The target is a DUF2267 domain-containing protein from Hyphomicrobiales.

Target sequence: MEEFLNLVRQEIGVDENVAKLAVGHVLAFLQKECPEGALTEFFDKVPGAKALIELVESETVSGASVLGGLFSTGLMGLASKLNTLGLDMSQIQKLAHEIFKYAETILGKERVEVLAGSIPGLSQFI

Starting minibinder sequence: SRRERARREIEAFFRGMEAMIRAERRLKAAGGAEEMIAVLRELIDDLADVIRELREAQADPRGIREFQGHRRDAKAALRELEQ

This is the structural model for those sequences.
Amino acid sequence: MEEFLNLVRQEIGVDENVAKLAVGHVLAFLQKECPEGALTEFFDKVPGAKALIELVESETVSGASVLGGLFSTGLMGLASKLNTLGLDMSQIQKLAHEIFKYAETILGKERVEVLAGSIPGLSQFI
Amino acid sequence: SRRERARREIEAFFRGMEAMIRAERRLKAAGGAEEMIAVLRELIDDLADVIRELREAQADPRGIREFQGHRRDAKAALRELEQ
Repeated sequence: MEEFLNLVRQEIGVDENVAKLAVGHVLAFLQKECPEGALTEFFDKVPGAKALIELVESETVSGASVLGGLFSTGLMGLASKLNTLGLDMSQIQKLAHEIFKYAETILGKERVEVLAGSIPGLSQFI
Repeated sequence: SRRERARREIEAFFRGMEAMIRAERRLKAAGGAEEMIAVLRELIDDLADVIRELREAQADPRGIREFQGHRRDAKAALRELEQ
């Protein structure tokens, strides 16, 4: 996991803390949106991944405003969280690309294509 | 060509996501309802353009439905502010 976080830092040009949080948010989103158990093999082979998810899940964002639902669900919710960390759309796309490329090395292309296909709009990022 | 349509689809999709992010930042910075109303009206129009461009590019219907949903939600938020 640390080697991948270093790649993320280099490829998208962010510091270590931002890279950890950004990856954590993407993984937490995938865990929530993908079918139950779809990421089990990934977590088994990448033990640091769950720690990143736990890190970002402890940072609950309040969504009680009249606008909270508008920007807080699906891919828009993920993009908003990443943008709050300072990532622009180019960096968000590159982050998604690198995460899915890494996942292909762990799970194989077929499994990753199934995961990507389970989430509306995600194919546009990869 | 198919390659050109695919490029237009990706560009329109990203322009839609950028419009949503820009609107979110402007809403967080807004000083009152009048400013929020202006931002939401602009977003509603921007998303209409994005949806049209995605349709012309023969985009994945799931992506079109997402932006249709966002536009619908923005209209609902606008109605709440205008009473």

All structures here are computer models, and the effects on binding are predicted from them rather than measured.

Applied to this binder, E9D/L27E is predicted to be detrimental to binding relative to the template, meaning the best design so far, here the starting sequence. On binder helix 1, E9 hydrogen-bonds to target Q124, while L27 rests against target L67 and F71. The candidate cannot be placed reliably on the target, but shortening one side chain and putting a charge beside hydrophobic residues could both be costly.

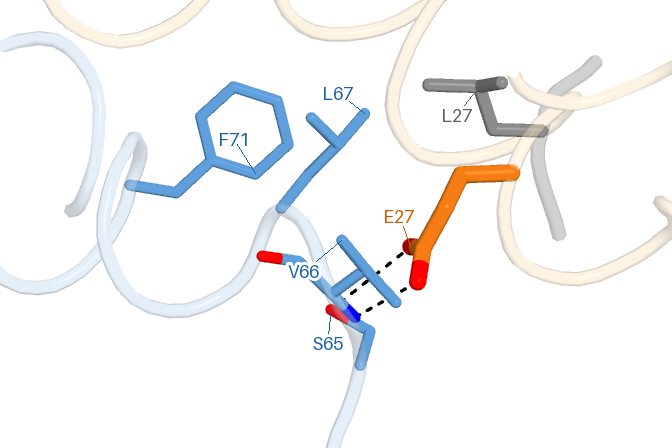
Binder mutation L27E, with the old side chain in gray, the new one in orange, and target S65, V66, L67 and F71 in blue. The close-ups each come from a single predicted structure, whose polar contacts are dashed; the discussion ignores those that don't recur across predictions.

For L27Y/L40R, the predicted binding outlook is likely negative. Tyrosine brings a larger ring to position 27, and arginine replaces a helix 2 leucine that grazes target L70. No dependable binding mode emerges, so a poor match to this nonpolar target loop is only an inference.

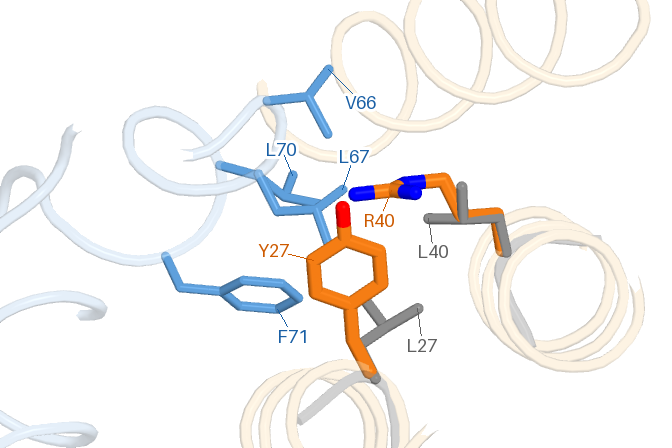
L27Y/L40R laid onto the template's pose, with target V66, L67, L70 and F71.

With E18F/K28S, binding is expected to decrease relative to the template. On helix 1, E18 lies against target M89 and K28 just reaches target T84. Phenylalanine might seem a good partner for methionine, but the modelled complex is too uncertain to show why the pair loses.

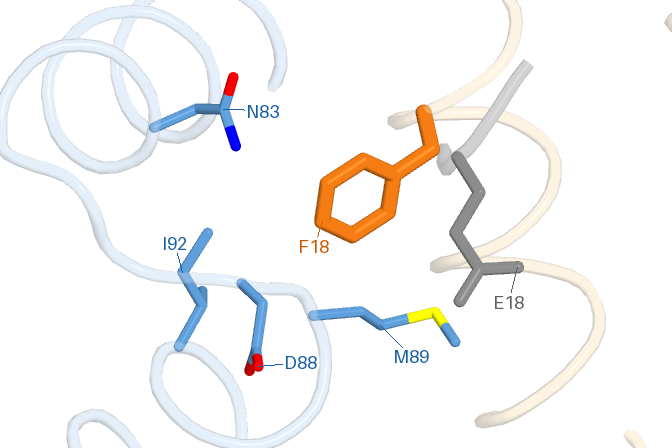
E18F beside target N83, D88, M89 and I92.

If E24V is introduced, binding is predicted to weaken. E24, on helix 1, both leans on target F71 and hydrogen-bonds to target S80. The candidate's contacts are unresolved, but valine is shorter and its side chain cannot form that bond, which may explain the loss.

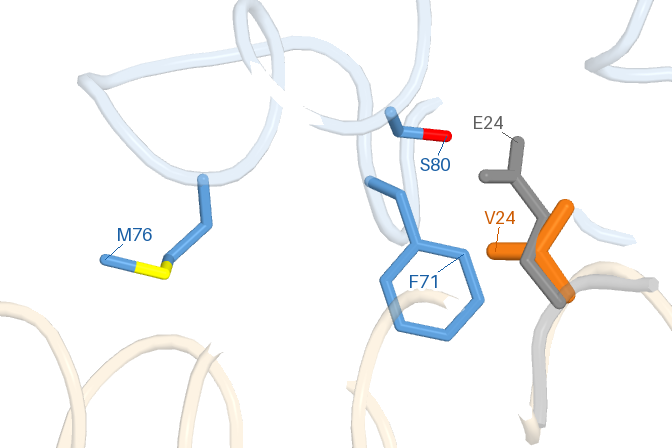
E24V with target F71, M76 and S80.

With E9L/F14L installed, the design is expected to be an inferior binder. Leucine at position 9 cannot keep the side-chain hydrogen bond to target Q124, and at position 14 it removes the helix 1 ring that meets target Q93 and F125. Without a trustworthy pose, the two effects remain speculative.

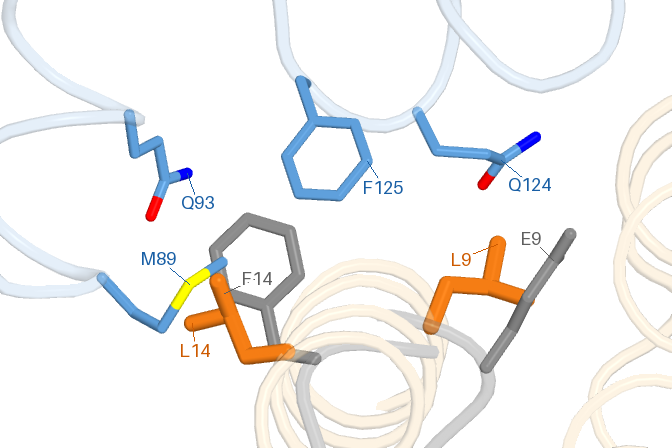
E9L/F14L near target M89, Q93, Q124 and F125.

In the E24M/D45E candidate, computed binding is weaker than in the template. D45, on helix 2, has no consistent contact with the target. Methionine preserves the reach of binder E24 but lacks its carboxylate, again suggesting a role for the bond to target S80, although the placement is uncertain and D45E may contribute.

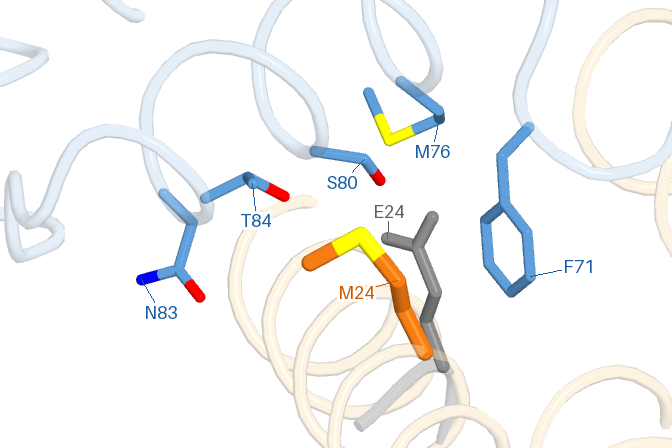
E24M among target F71, M76, S80, N83 and T84.

On its own, F13L is predicted to harm binding. The ring of F13, on helix 1, covers target G121, Q124 and F125. The candidate settles into no clear arrangement, but a flat ring plausibly fits over the backbone exposed at a glycine better than a branched leucine does.

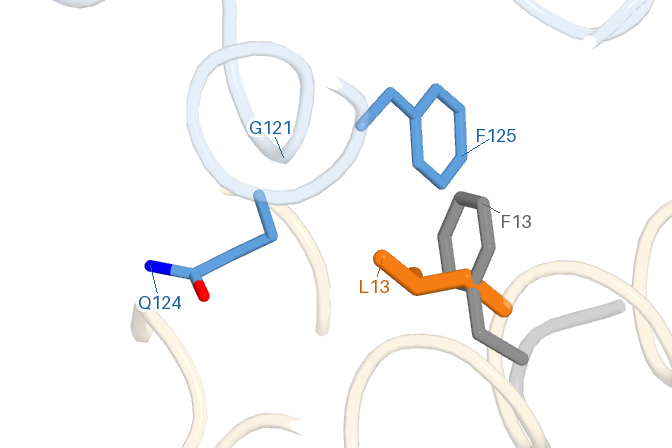
F13L facing target G121, Q124 and F125.

The computed outlook for K28A/E80Q is likely unfavorable. Binder K28 only brushes target T84, and E80, on helix 3, scarcely reaches target V66. Both mutations remove a charge, but these marginal contacts do not explain the result, and the new ones cannot be assigned.

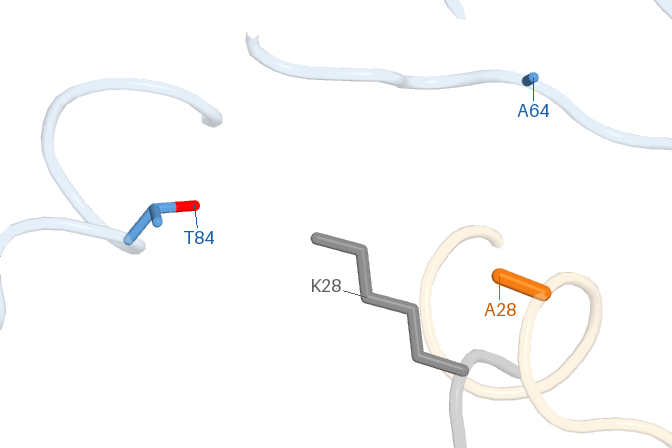
K28A with target A64 and T84.

Once I10R is made, binding is expected to increase greatly over the template. On helix 1, I10 hardly meets target Q124, whereas arginine hydrogen-bonds to target Q93 and the backbone of Q124. Its length and hydrogen-bond donors probably let it engage polar groups that isoleucine cannot use. Binder F14 also gains target M89, while M20 loses target L70 and R25 loses its bond to target N83. This candidate becomes the template.

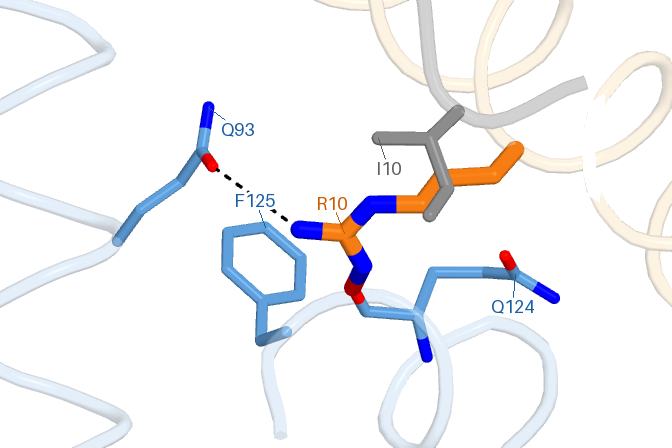
I10R beside target Q93, Q124 and F125.

If E24W is added, the prediction is that binding weakens. Tryptophan lies against target F71, S80 and N83 but gives up the hydrogen bond to S80. Binder D73 gains target G69, yet R10 loses its bond to target Q93 and A23 parts from target F71. All three hydrophobic replacements of E24 appear in losing candidates, suggesting that its polar tip matters.

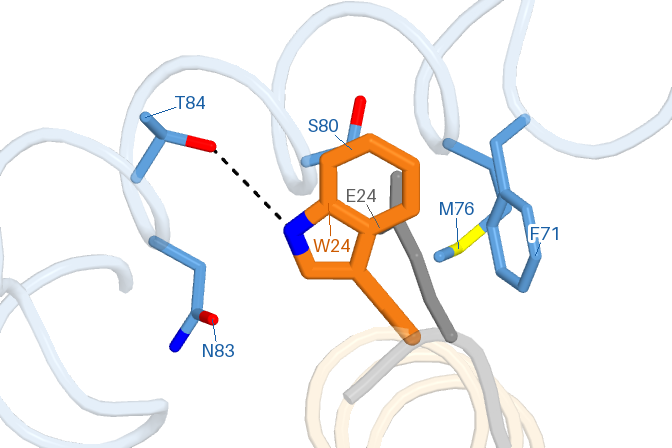
E24W among target F71, M76, S80, N83 and T84.

Carrying I21L/E66M, the design is predicted to be a superior binder. On helix 1, L21 touches target M76, A79 and N83, just as isoleucine does. On helix 3, position 66 trades a glancing contact with target P120 for packing against target L75, and elsewhere binder L27 picks up target V66. A better-fitting leucine or the added nonpolar contact of methionine could be responsible, and both mutations pass into the template.

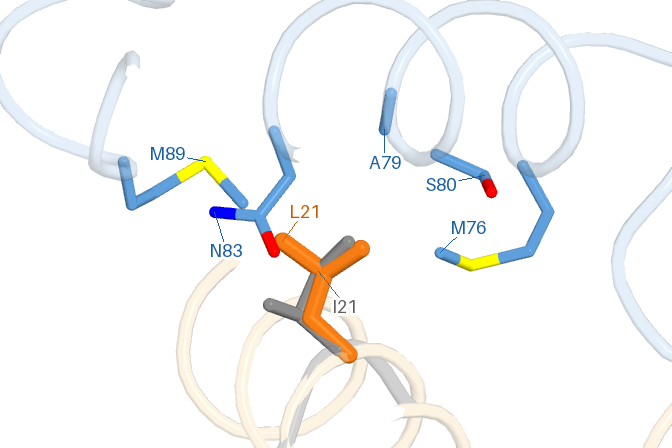
I21L with target M76, A79, S80, N83 and M89.

In the R10Q/F13V candidate, the modelled association is weaker than in the template. Glutamine still touches target Q124 but makes neither of arginine's hydrogen bonds, and valine keeps target Q124 and F125 while losing G121. Binder F14 exchanges target Q124 and F125 for S90. Both replacements seem too short for this patch, though their effects cannot be separated.

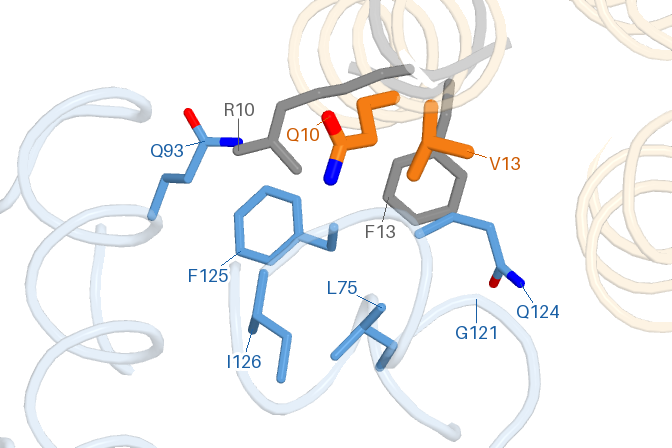
R10Q/F13V near target L75, Q93, G121, Q124, F125 and I126.

Applied to the template, F13L/L27E is predicted to be strongly detrimental. L13 loses target G121, and E27 leaves target F71 while hydrogen-bonding to target S65 and the backbone of V66 and L67. Binder E9 and R10 also lose their hydrogen bonds to the target. The new bonds may not repay those losses or the cost of drawing a carboxylate out of water.

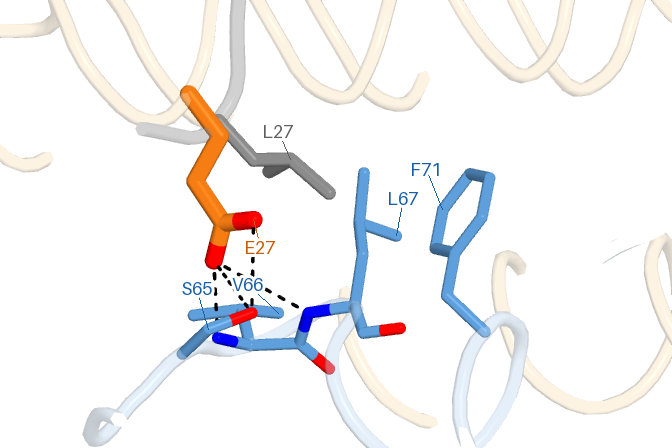
L27E alongside target S65, V66, L67 and F71.

For M17F/G63I, the predicted binding outlook is likely positive. In the template, M17 on helix 1 contacts only target M76, whereas phenylalanine spans target L75, M76, A79 and F125, apparently filling a hydrophobic hollow. On helix 3, I63 reaches target G121 where glycine has no lasting contact, and it may also steady the helix. Binder K28 gains a hydrogen bond to target T84 as E9 loses its bond to target Q124. Both mutations join the template, with their separate shares unknown.

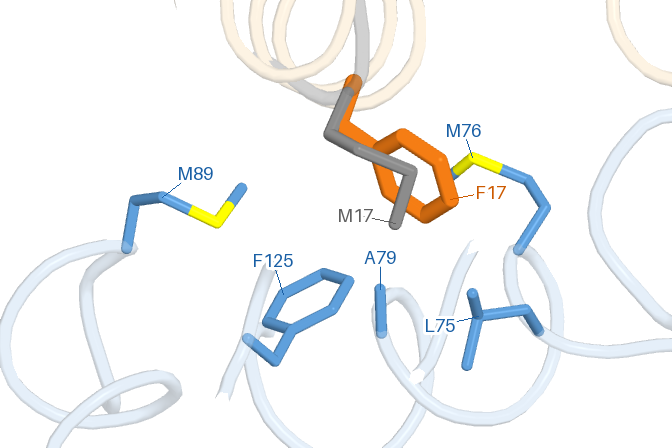
M17F among target L75, M76, A79, M89 and F125.

With A23I/R62Y, binding is expected to fall below that of the template. Although larger than alanine, I23 on helix 1 only skims target F71. On helix 3, tyrosine keeps arginine's contact with target P120 but drops its hydrogen bond to the backbone of target G117. Binder R25 regains target N83, but K28 loses target T84, and M36 and L40 lose target L67, suggesting that the binder sits differently.

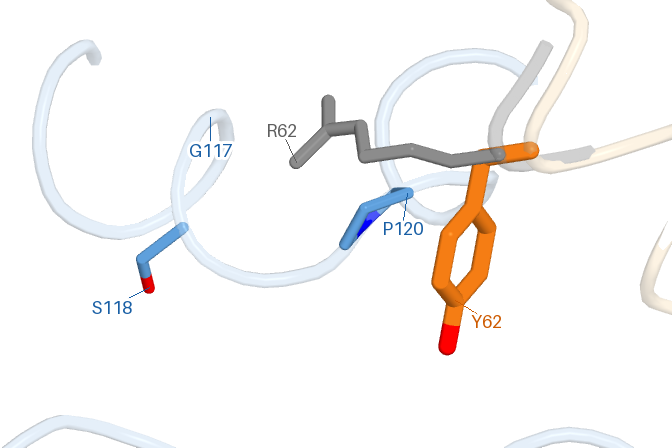
R62Y next to target G117, S118 and P120.

If F14Y/F17A is introduced, binding is predicted to weaken sharply. Y14 adds hydrogen bonds to target Q93 and the Q124 backbone, while binder R10 loses its bond to Q93, perhaps through competition. A17 touches target M76 and M89 but gives up L75, A79 and F125. Emptying that hydrophobic hollow is a plausible cause, although neither mutation is tested alone.

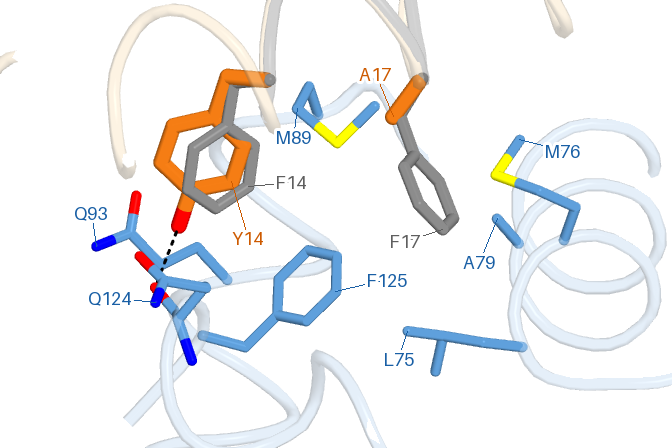
F14Y/F17A with target L75, M76, A79, M89, Q93, Q124 and F125.

The best design of the series carries I10R/M17F/I21L/G63I/E66M. It has a confidently modelled interface and is predicted to bind far better than the start.

Final sequence: SRRERARREREAFFRGFEAMLRAERRLKAAGGAEEMIAVLRELIDDLADVIRELREAQADPRIIRMFQGHRRDAKAALRELEQ

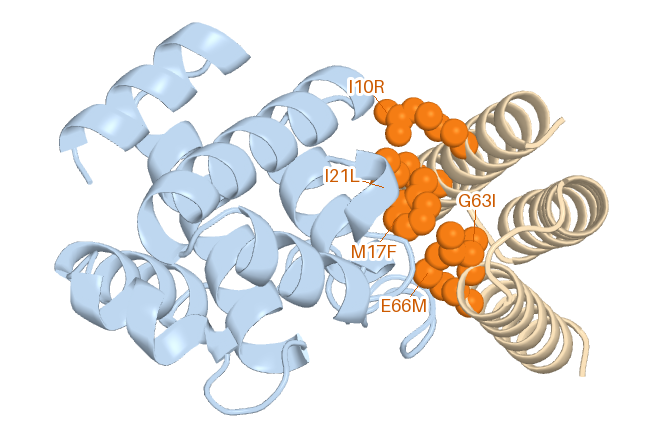
The whole final complex, with the target in pale blue, the binder in pale orange and side chains that differ from the start as orange spheres.

For this target, the predictions favor a binder whose first helix presents a hydrophobic face with a few polar anchors. Phenylalanines at binder positions 13, 14 and 17 gather around target F125, with F17 extending to target L75, M76 and A79. Binder M20, L21, a small A23 and L27 continue that face toward target F71 and L67. The favored anchors are arginine at position 10, for target Q93 and the Q124 backbone, and glutamate at 24, for target S80, supported by K28 at target T84.

The other helices supply the flanks: binder M36 and L40 meet target L67, R62 bonds to the backbone of target G117, and I63 covers target G121. Binder M66 is retained but is not among the final contacts. The predictions argue against shrinking the phenylalanines, shortening R10, making position 24 hydrophobic or putting a charge at 27, though much of this evidence comes from paired mutations. They also disfavor candidates that gain hydrogen bonds while giving up hydrophobic packing.